# Fitting a nanobody to a DUF4258 protein

A lysine sits on a helical stretch of this target, with a histidine to one side and an aspartate and two phenylalanines to the other. That puts a positive charge right beside an oily patch, and neighbouring strands and loops complete the site. The target is a DUF4258 domain-containing protein from Candidatus Curtissbacteria, or possibly one domain of it.

Target sequence: MKIVFTKHASKKFSDFKDFGIIITQLQVKNVVLKSKYNLSDNGNKISASSFNENHNLRVVYKEEKGDIIIITFYIYKKGRYGEY

Starting nanobody: EVQLVESGGGLVQPGGSLRLSCAASRFNSFIDFLYWVRQAPGKGLEWVSEIERYSGFTKYPDSVKGRFTISRDNAKNTLYLQMNSLRPEDTAVYYCAAEDPLLSYLGSTNPYHYRGQGTLVTVSS

Modelled complex:
């Protein structure tokens, strides 16, 4: 099993860094592997876990032939989507 | 800066169909989520659909589920809303919207940070 980032997902690390927000590949991978919240729709999956005291990290991915493909991710304030 | 222009609104009879388009420009790669929202006369904004731009993940409220379909053509930077089985209560100005993930990170409580001018849909018997 491999976890692969799309070109878009890979760019998002530097996009966040440009605004002073550091998100690591390990943090994103851990959301997929150990998530508190999970949704599924036509092969697309969304998982979310705590990022810090006030924010969650949400990861959009799909599974293809036993591999995980990270499509995008993003941070939001806790309470959104009913997620704490 | 992000620009959104809606089109395709008009007058349609109950039970009819209509397809709305939203031409988007100047999107940065940071914008993932796009929406259709609507505002009926004298009412606040109502969320109608959501799409994640890169995966195609979609979500709908119960009021339109099964009748409305959001889609996008990323090559053309265009968002669509296919509306079927229209009802008089669907009468509203329809807006496409884009979420700025930095504004959401900073604590914005609504994700409709960029919106166009809207397009009027009237469903009348």
């Amino acid at each position: 099993m491999k976890i692969v980032f799309t070109k878009h997902a890979s760019k998002k690390f530097s996009d966040f860094k440009d605004f002073g927000i550091i998100i690591t590949q390990l943090q994103v991978k851990n959301v997929v592997l150990k998530s508190k919240y999970n949704l599924s729709d036509n092969g697309n999956k969304i998982s979310a876990s705590s990022f810090n005291e006030n924010h969650n990290l949400r990861v959009v991915y799909k599974e293809e032939k036993g591999d995980i493909i990270i499509i995008t991710f993003y941070i939001y304030k806790k309470g959104r989507y009913g997620e704490y | 800066e992000v620009q959104l222009v809606e089109s395709g609104g008009g007058l349609v009879q109950p039970g009819g169909s209509l397809r709305l388009s939203c031409a988007a420009s100047r999107f940065n790669s940071f914008i993932d989520f796009l929406y259709w929202v609507r505002q009926a006369p004298g009412k606040g904004l109502e969320w109608v659909s959501e799409i994640e731009r890169y995966s195609g993940f979609t979500k709908y409220p119960d009021s339109v589920k099964g009748r409305f379909t959001i889609s996008r053509d990323n090559a053309k930077n265009t968002l669509y809303l296919q509306m079927n089985s229209l009802r008089p209560e669907d009468t509203a100005v329809y807006y496409c919207a884009a979420e700025d993930p930095l504004l959401s990170y900073l604590g914005s409580t609504n994700p409709y940070h960029y919106r166009g001018q809207g397009t009027l849909v009237t469903v009348s018997s």

All structures and outcomes here are computed predictions, not measurements. Residues are numbered sequentially along each chain, with no antibody numbering scheme.

The nanobody starts with all three binding loops engaged. In CDR1, Asp32 forms a salt bridge with that lysine, target Lys12. CDR2 lies against the strands, while CDR3 reaches target Phe19, Ile21 and Arg80. Each mutant of the nanobody is built on the working design, the best so far, and replaces it only by ranking better.

## CDR2 and the flanking loops

Ser55Leu with Tyr105Trp ranks worse than the start. Leucine reaches target Val60 but loses the backbone hydrogen bond to target Asn44. Tryptophan adds contact with target Phe51 and gives up a backbone hydrogen bond to target His55. The extra nonpolar surface may not repay those bonds, though either mutation could be responsible.

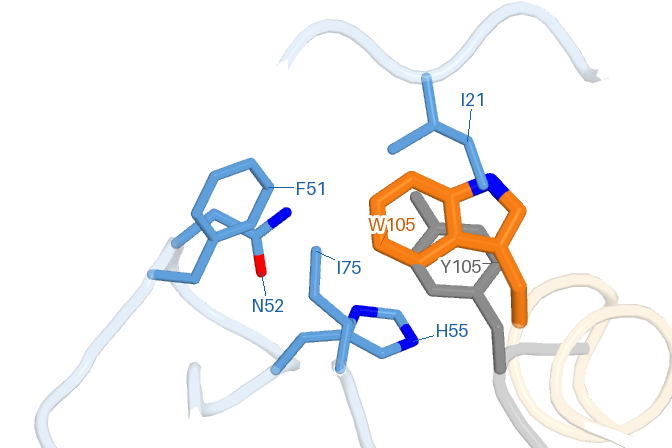
Tyr105Trp near target Ile21, Phe51, His55 and Ile75, with the old side chain gray, the new one orange and target residues blue. The close-ups each come from a single predicted structure, whose polar contacts are dashed; the text counts only contacts that most of the models share.

With Phe33Leu, Ser55Ala and Pro111Arg, predicted affinity rises, and this mutant becomes the working design. Leucine still meets target Tyr74, and alanine keeps the bond to target Asn44, since a backbone bond needs no side-chain hydroxyl. Arginine lies against target Arg80, which proline only grazed, so added contact may outweigh the repulsion of like charges. Binder Ser29 and Glu50 also gain hydrogen bonds, to target Asp15 and Tyr81 respectively. No single mutation can take the credit.

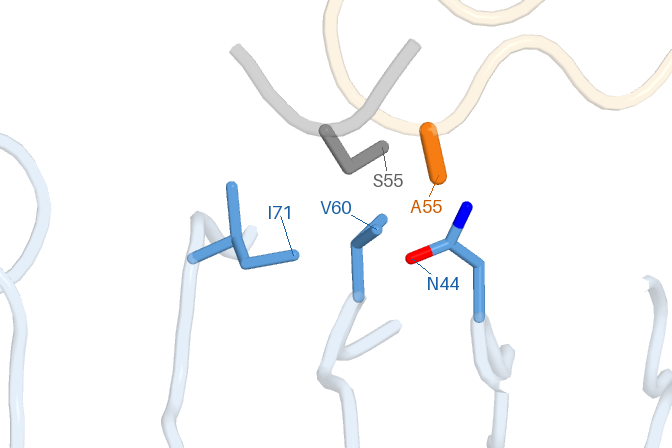
Ser55Ala beside target Asn44, Val60 and Ile71.

Phe57Tyr and Leu102Ile leave the ranking about level, so neither is kept. Binder Phe57 spreads across target Leu39, Ser40, Asp41, Asn44, Lys45 and Ile46, whereas tyrosine retains only Ile46. In CDR3, isoleucine holds target Phe19 and adds Phe16. A loss and a gain may cancel, or both may matter little.

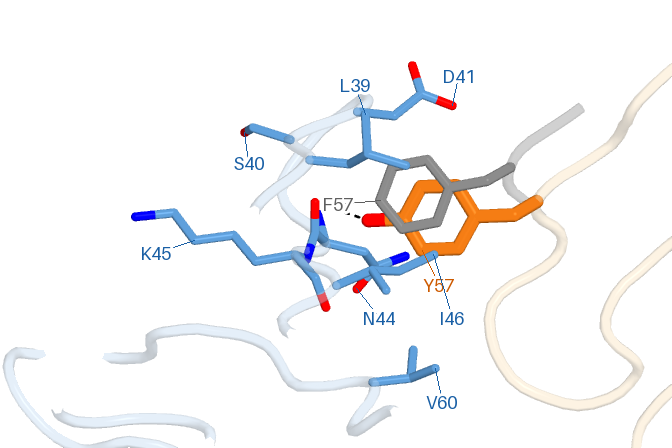
Phe57Tyr with target Leu39, Ser40, Asp41 and Ile46.

## Around the target's helix

Combining Tyr54Ala, Leu102Val and Tyr105Trp makes little difference to predicted affinity, and the working design stays. Alanine loses the tyrosine's hydrogen bond to target His8 and only brushes target Ile71 and Thr72. Valine touches target Ile21 as well as Phe19, while tryptophan keeps its predecessor's packing partners but drops a hydrogen bond to target Asn52. The contacts do not explain why these losses cost so little.

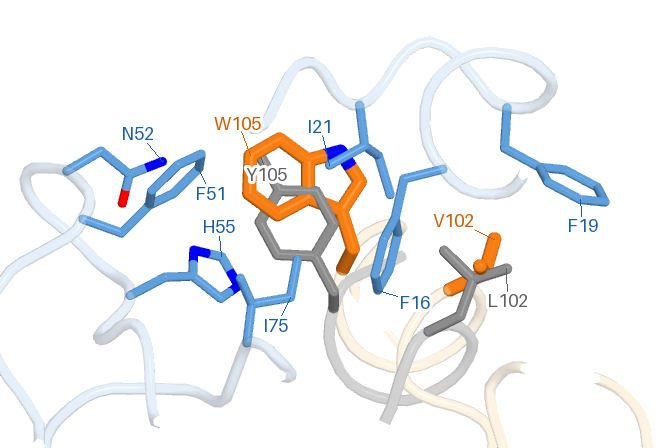
Tyr105Trp and Leu102Val among target Phe19, Ile21, Phe51, His55 and Ile75.

Ser29Glu plus Tyr54His ranks worse. Glutamate trades the serine's hydrogen bond to target Asp15 for one to target His8. Histidine also bonds to His8, but lacks the tyrosine's contact with target Ile71 and Thr72. Since alanine was tolerated at binder position 54 in other company, an acid placed near target Asp15 is a plausible suspect.

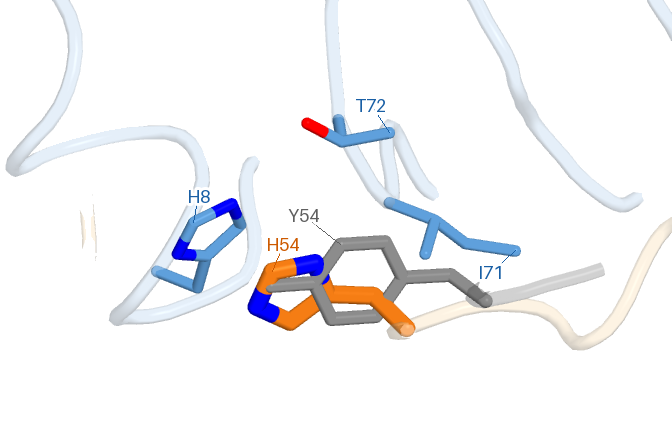
Tyr54His beside target His8, Ile71 and Thr72.

## The strand around target Asp41

The mutant carrying Ala55Ser and Phe57Asn ranks better and is carried forward. The nanobody shifts, and its position 55 moves its backbone bonding from target Asn44 to Ser40 and Asn42. Asparagine replaces the broad aromatic contact with a touch on target Ser40 and a hydrogen bond to the backbone of target Asp41. This stretch apparently accepts polar partners too.

The shift reaches CDR1. Binder Asp32 leaves target Lys12 and Thr72 to bond with target Tyr74 and Tyr81, and binder Leu33 moves from target Tyr74 to Arg80. The gain may belong to the whole rearrangement.

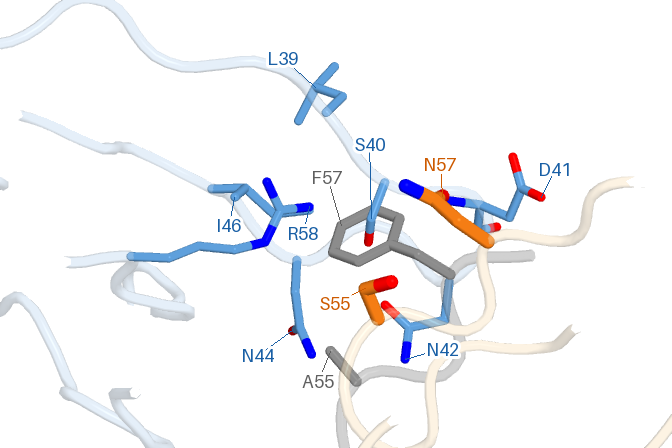
Phe57Asn and Ala55Ser with target Ser40, Asp41, Asn42, Asn44 and Ile46.

## CDR3, from target Phe19 to Arg80

When Leu102Phe is paired with Tyr105Val, predicted affinity falls. The new phenylalanine extends from target Phe19 to Asp15 and Phe16, but binder Phe30 loses its hold on target Phe16 and Phe19, suggesting that the rings compete for one patch. Valine still meets target Ile21, His55 and Ile75, though it has less surface to offer than tyrosine.

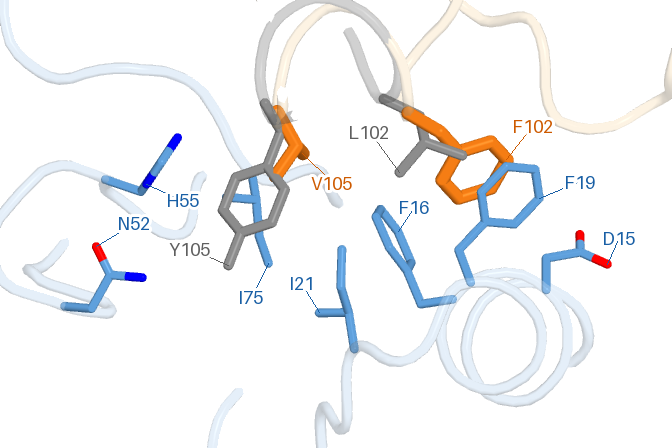
Tyr105Val and Leu102Phe with target Phe16, Phe19, Ile21, His55 and Ile75.

Pro101Asp and Arg111Tyr together rank about the same as the working design and are not adopted. Where proline only skimmed target Ile75, aspartate forms a salt bridge with target Lys12. Tyrosine rests against target Arg80 without charge repulsion. Both look helpful, but the pose moves and binder Asp32 exchanges target Tyr74 and Tyr81 for His8, Lys12 and Thr72, so the new interactions may simply replace old ones.

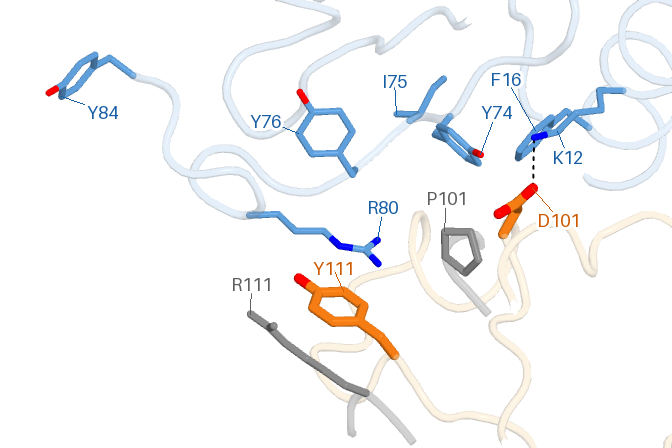
Pro101Asp and Arg111Tyr near target Lys12, Ile75 and Arg80.

Asn57Gly, Pro101Ala and Arg111Trp give a mutant that ranks worse. Glycine has no side chain to bond with the backbone of target Asp41. Alanine, like proline, hardly reaches target Ile75, and tryptophan maintains contact with target Arg80. The lost asparagine bond is a plausible cost, although a shift in pose complicates that reading.

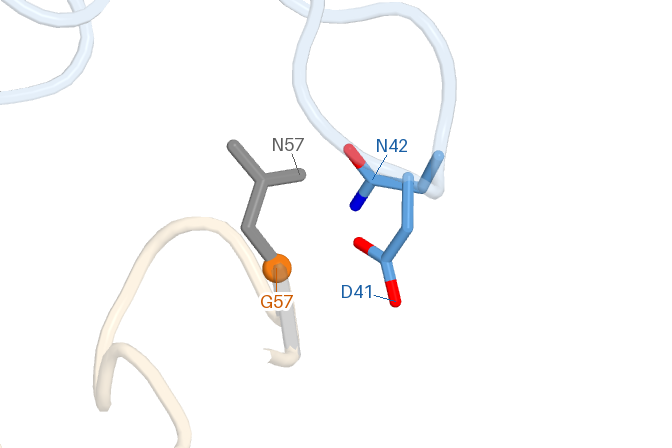
Asn57Gly near target Asp41 and Asn42, with the old binder laid onto the new pose.

## CDR1 and CDR2 between helix and strands

After Ser29Thr and Arg111Lys, predicted affinity falls. Both mutations are conservative, yet threonine touches target Lys11 instead of bonding to Asp15. Lysine stays near the positive charge of target Arg80 without the arginine's packing, which may leave the repulsion with nothing to offset it.

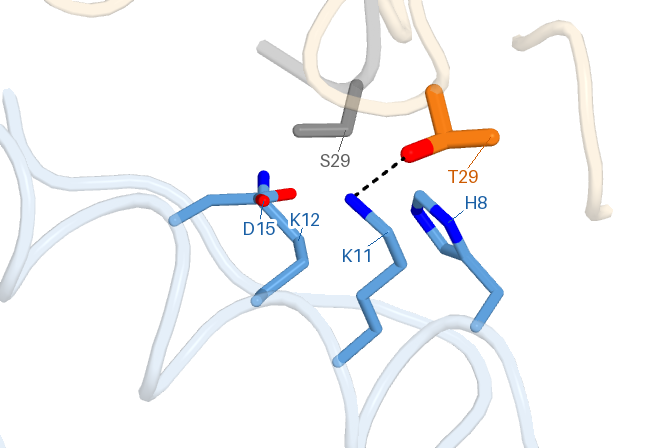
Ser29Thr among target His8, Lys11, Lys12 and Asp15.

Leu33Phe with Asn57Ser ranks worse. In a shifted pose, phenylalanine settles on target Tyr74, whereas leucine lay against target Arg80 and Tyr81. Serine makes only glancing contact around target Asp41 and loses the bond to its backbone. As with glycine, the side chain at binder position 57 may be too short to engage.

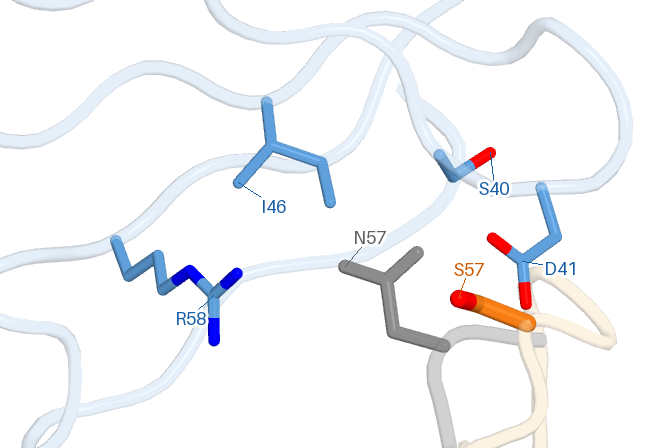
Asn57Ser with target Ser40, Asp41, Ile46 and Arg58.

With Tyr54Thr, Lys59Phe and Pro101Val, predicted affinity falls sharply. Threonine still touches target His8, but loses the hydrogen bond there, the contact with target Thr72 and the backbone bonds to target Asn42 and Asn44. Phenylalanine finds little to touch, like the lysine before it, while valine reaches target Tyr74 and the pose moves. Removing binder Tyr54 was tolerated earlier, so the drop may reflect this pose or the combination of mutations.

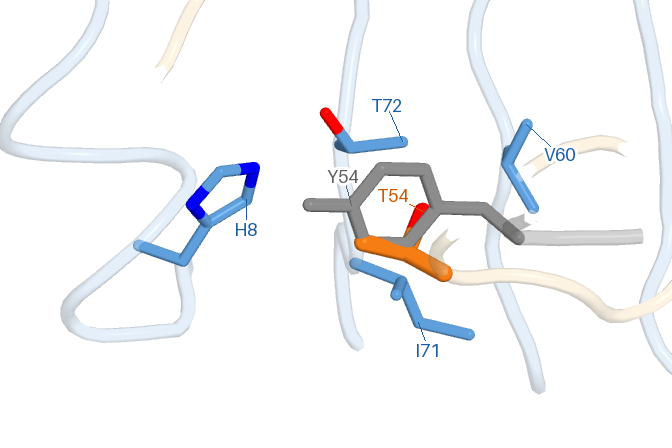
Tyr54Thr beside target His8, Val60, Ile71 and Thr72.

Next come Asn57Phe and Pro101Gly, which rank better and form the new working design. The restored ring covers target Leu39, Ser40, Asp41 and Ile46 in place of the asparagine's hydrogen bond. As the nanobody shifts, its Asp32 regains target Lys12 and Thr72, and its Leu33 returns to target Tyr74. Glycine, like proline, scarcely meets target Ile75. Any contribution it makes may come from freeing the CDR3 backbone, but its effect is not isolated.

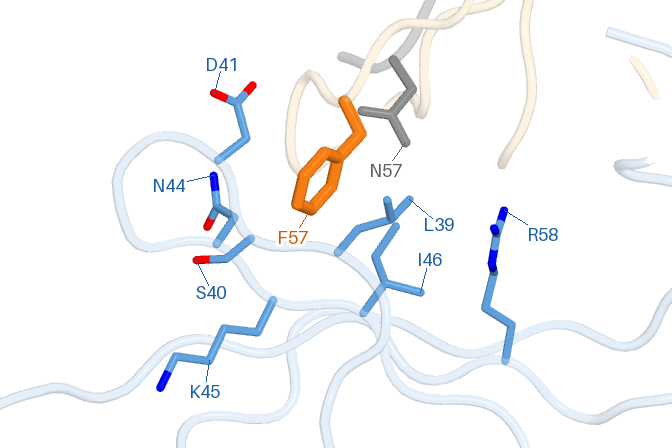
Asn57Phe with target Leu39, Ser40, Asp41 and Ile46.

## The patch around target Ile75

Ser55Phe, Tyr105Asn and Gly107Leu rank far worse. Phenylalanine spreads to target Val60, Tyr61, Lys62 and Ile71 but loses the backbone bond to target Asn44, as leucine did at this position. Asparagine bonds to the backbone of target Ile75 and Lys77, giving up the tyrosine's packing with target Ile21, Phe51, His55 and Ile75. Binder position 107 makes no lasting contact before or after. Bulk in CDR2 and a small polar residue on a largely nonpolar patch could both contribute.

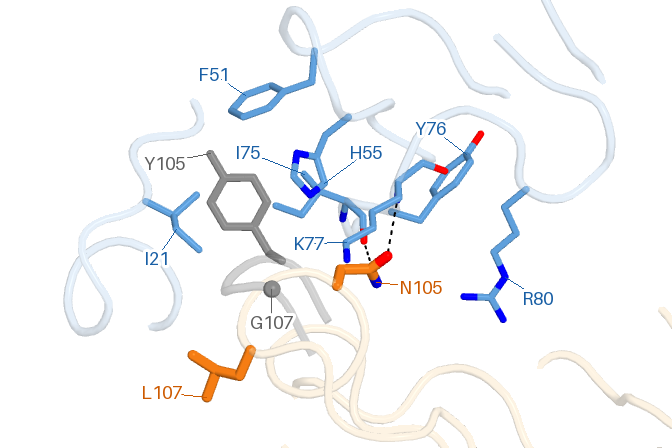
Tyr105Asn and Gly107Leu with target Ile21, Phe51, His55, Ile75 and Lys77.

## Target Lys12 and Ile46

When Asp32Gly joins Phe57Tyr, predicted affinity falls steeply. Glycine makes a backbone bond to target Tyr74, but the salt bridge with target Lys12 and the hydrogen bond to target Thr72 disappear, and the pose shifts. Tyrosine trades target Leu39 and Ser40 for Val60. Because Phe57Tyr appeared earlier in a neutral mutant, the missing aspartate is the likelier cause.

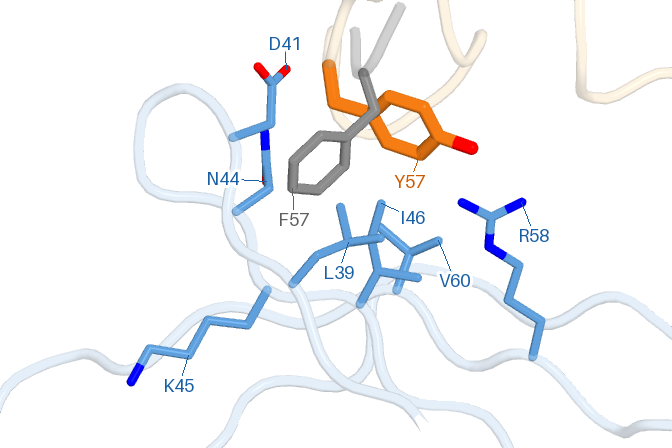
Phe57Tyr near target Leu39, Asp41, Ile46 and Val60.

Asp32Glu with Phe57Ile ranks worse. Glutamate preserves the links to target Lys12 and Thr72, which may be why the decline is smaller than with glycine. Isoleucine keeps target Asp41 and Ile46 but exchanges Leu39 and Ser40 for Asn44 and Lys45. The cost could come from the longer acid or from losing the flat ring.

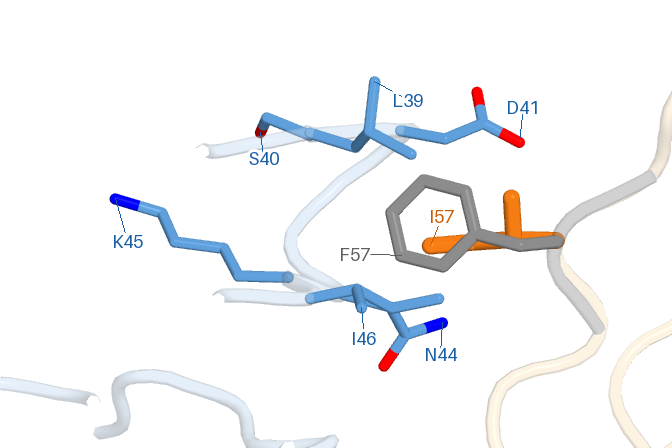
Phe57Ile among target Leu39, Ser40, Asp41, Asn44, Lys45 and Ile46.

## The whole interface

The best design overall is the one formed by Asn57Phe and Pro101Gly. It ranks far better than the start, and its interface is predicted with confidence. Binder positions 55 and 57 have returned to their original residues, so the net mutations are Phe33Leu, Pro101Gly and Pro111Arg.

Final nanobody: EVQLVESGGGLVQPGGSLRLSCAASRFNSFIDLLYWVRQAPGKGLEWVSEIERYSGFTKYPDSVKGRFTISRDNAKNTLYLQMNSLRPEDTAVYYCAAEDGLLSYLGSTNRYHYRGQGTLVTVSS

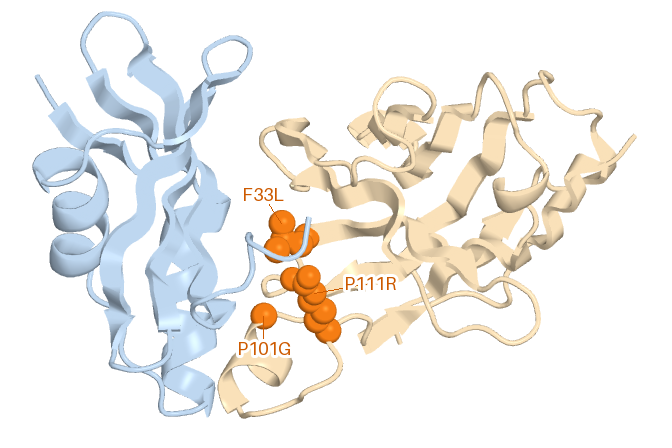
The final complex, with the target pale blue, the binder pale orange and side chains that differ from the start shown as orange spheres.

The predictions favor a short acid at binder position 32, pairing with target Lys12 and Thr72, flanked by nonpolar contacts. Binder Phe30 and Leu102 cover the patch around target Phe19, and binder Leu33 meets target Tyr74. Aromatic rings suit binder position 57, beside target Ile46, and position 105, beside target Ile21 and Ile75, although asparagine also serves at 57 in a different pose. Binder Tyr54 engages target His8, but the evidence that it is needed is mixed.

The favored design also keeps Ser29 bonded to target Asp15, Glu99 paired with target Arg80, and a small residue at position 55 whose backbone can bond to the target. Its Gly101 and Arg111 arrive in better-ranked mutants without being tested alone.

Since every mutant combines mutations, the things to avoid are inferences. In the binder, the predictions lean against removing the acid at 32, replacing Ser29, adding bulk at 55, shrinking 57 to glycine or serine, and giving up the ring at 105.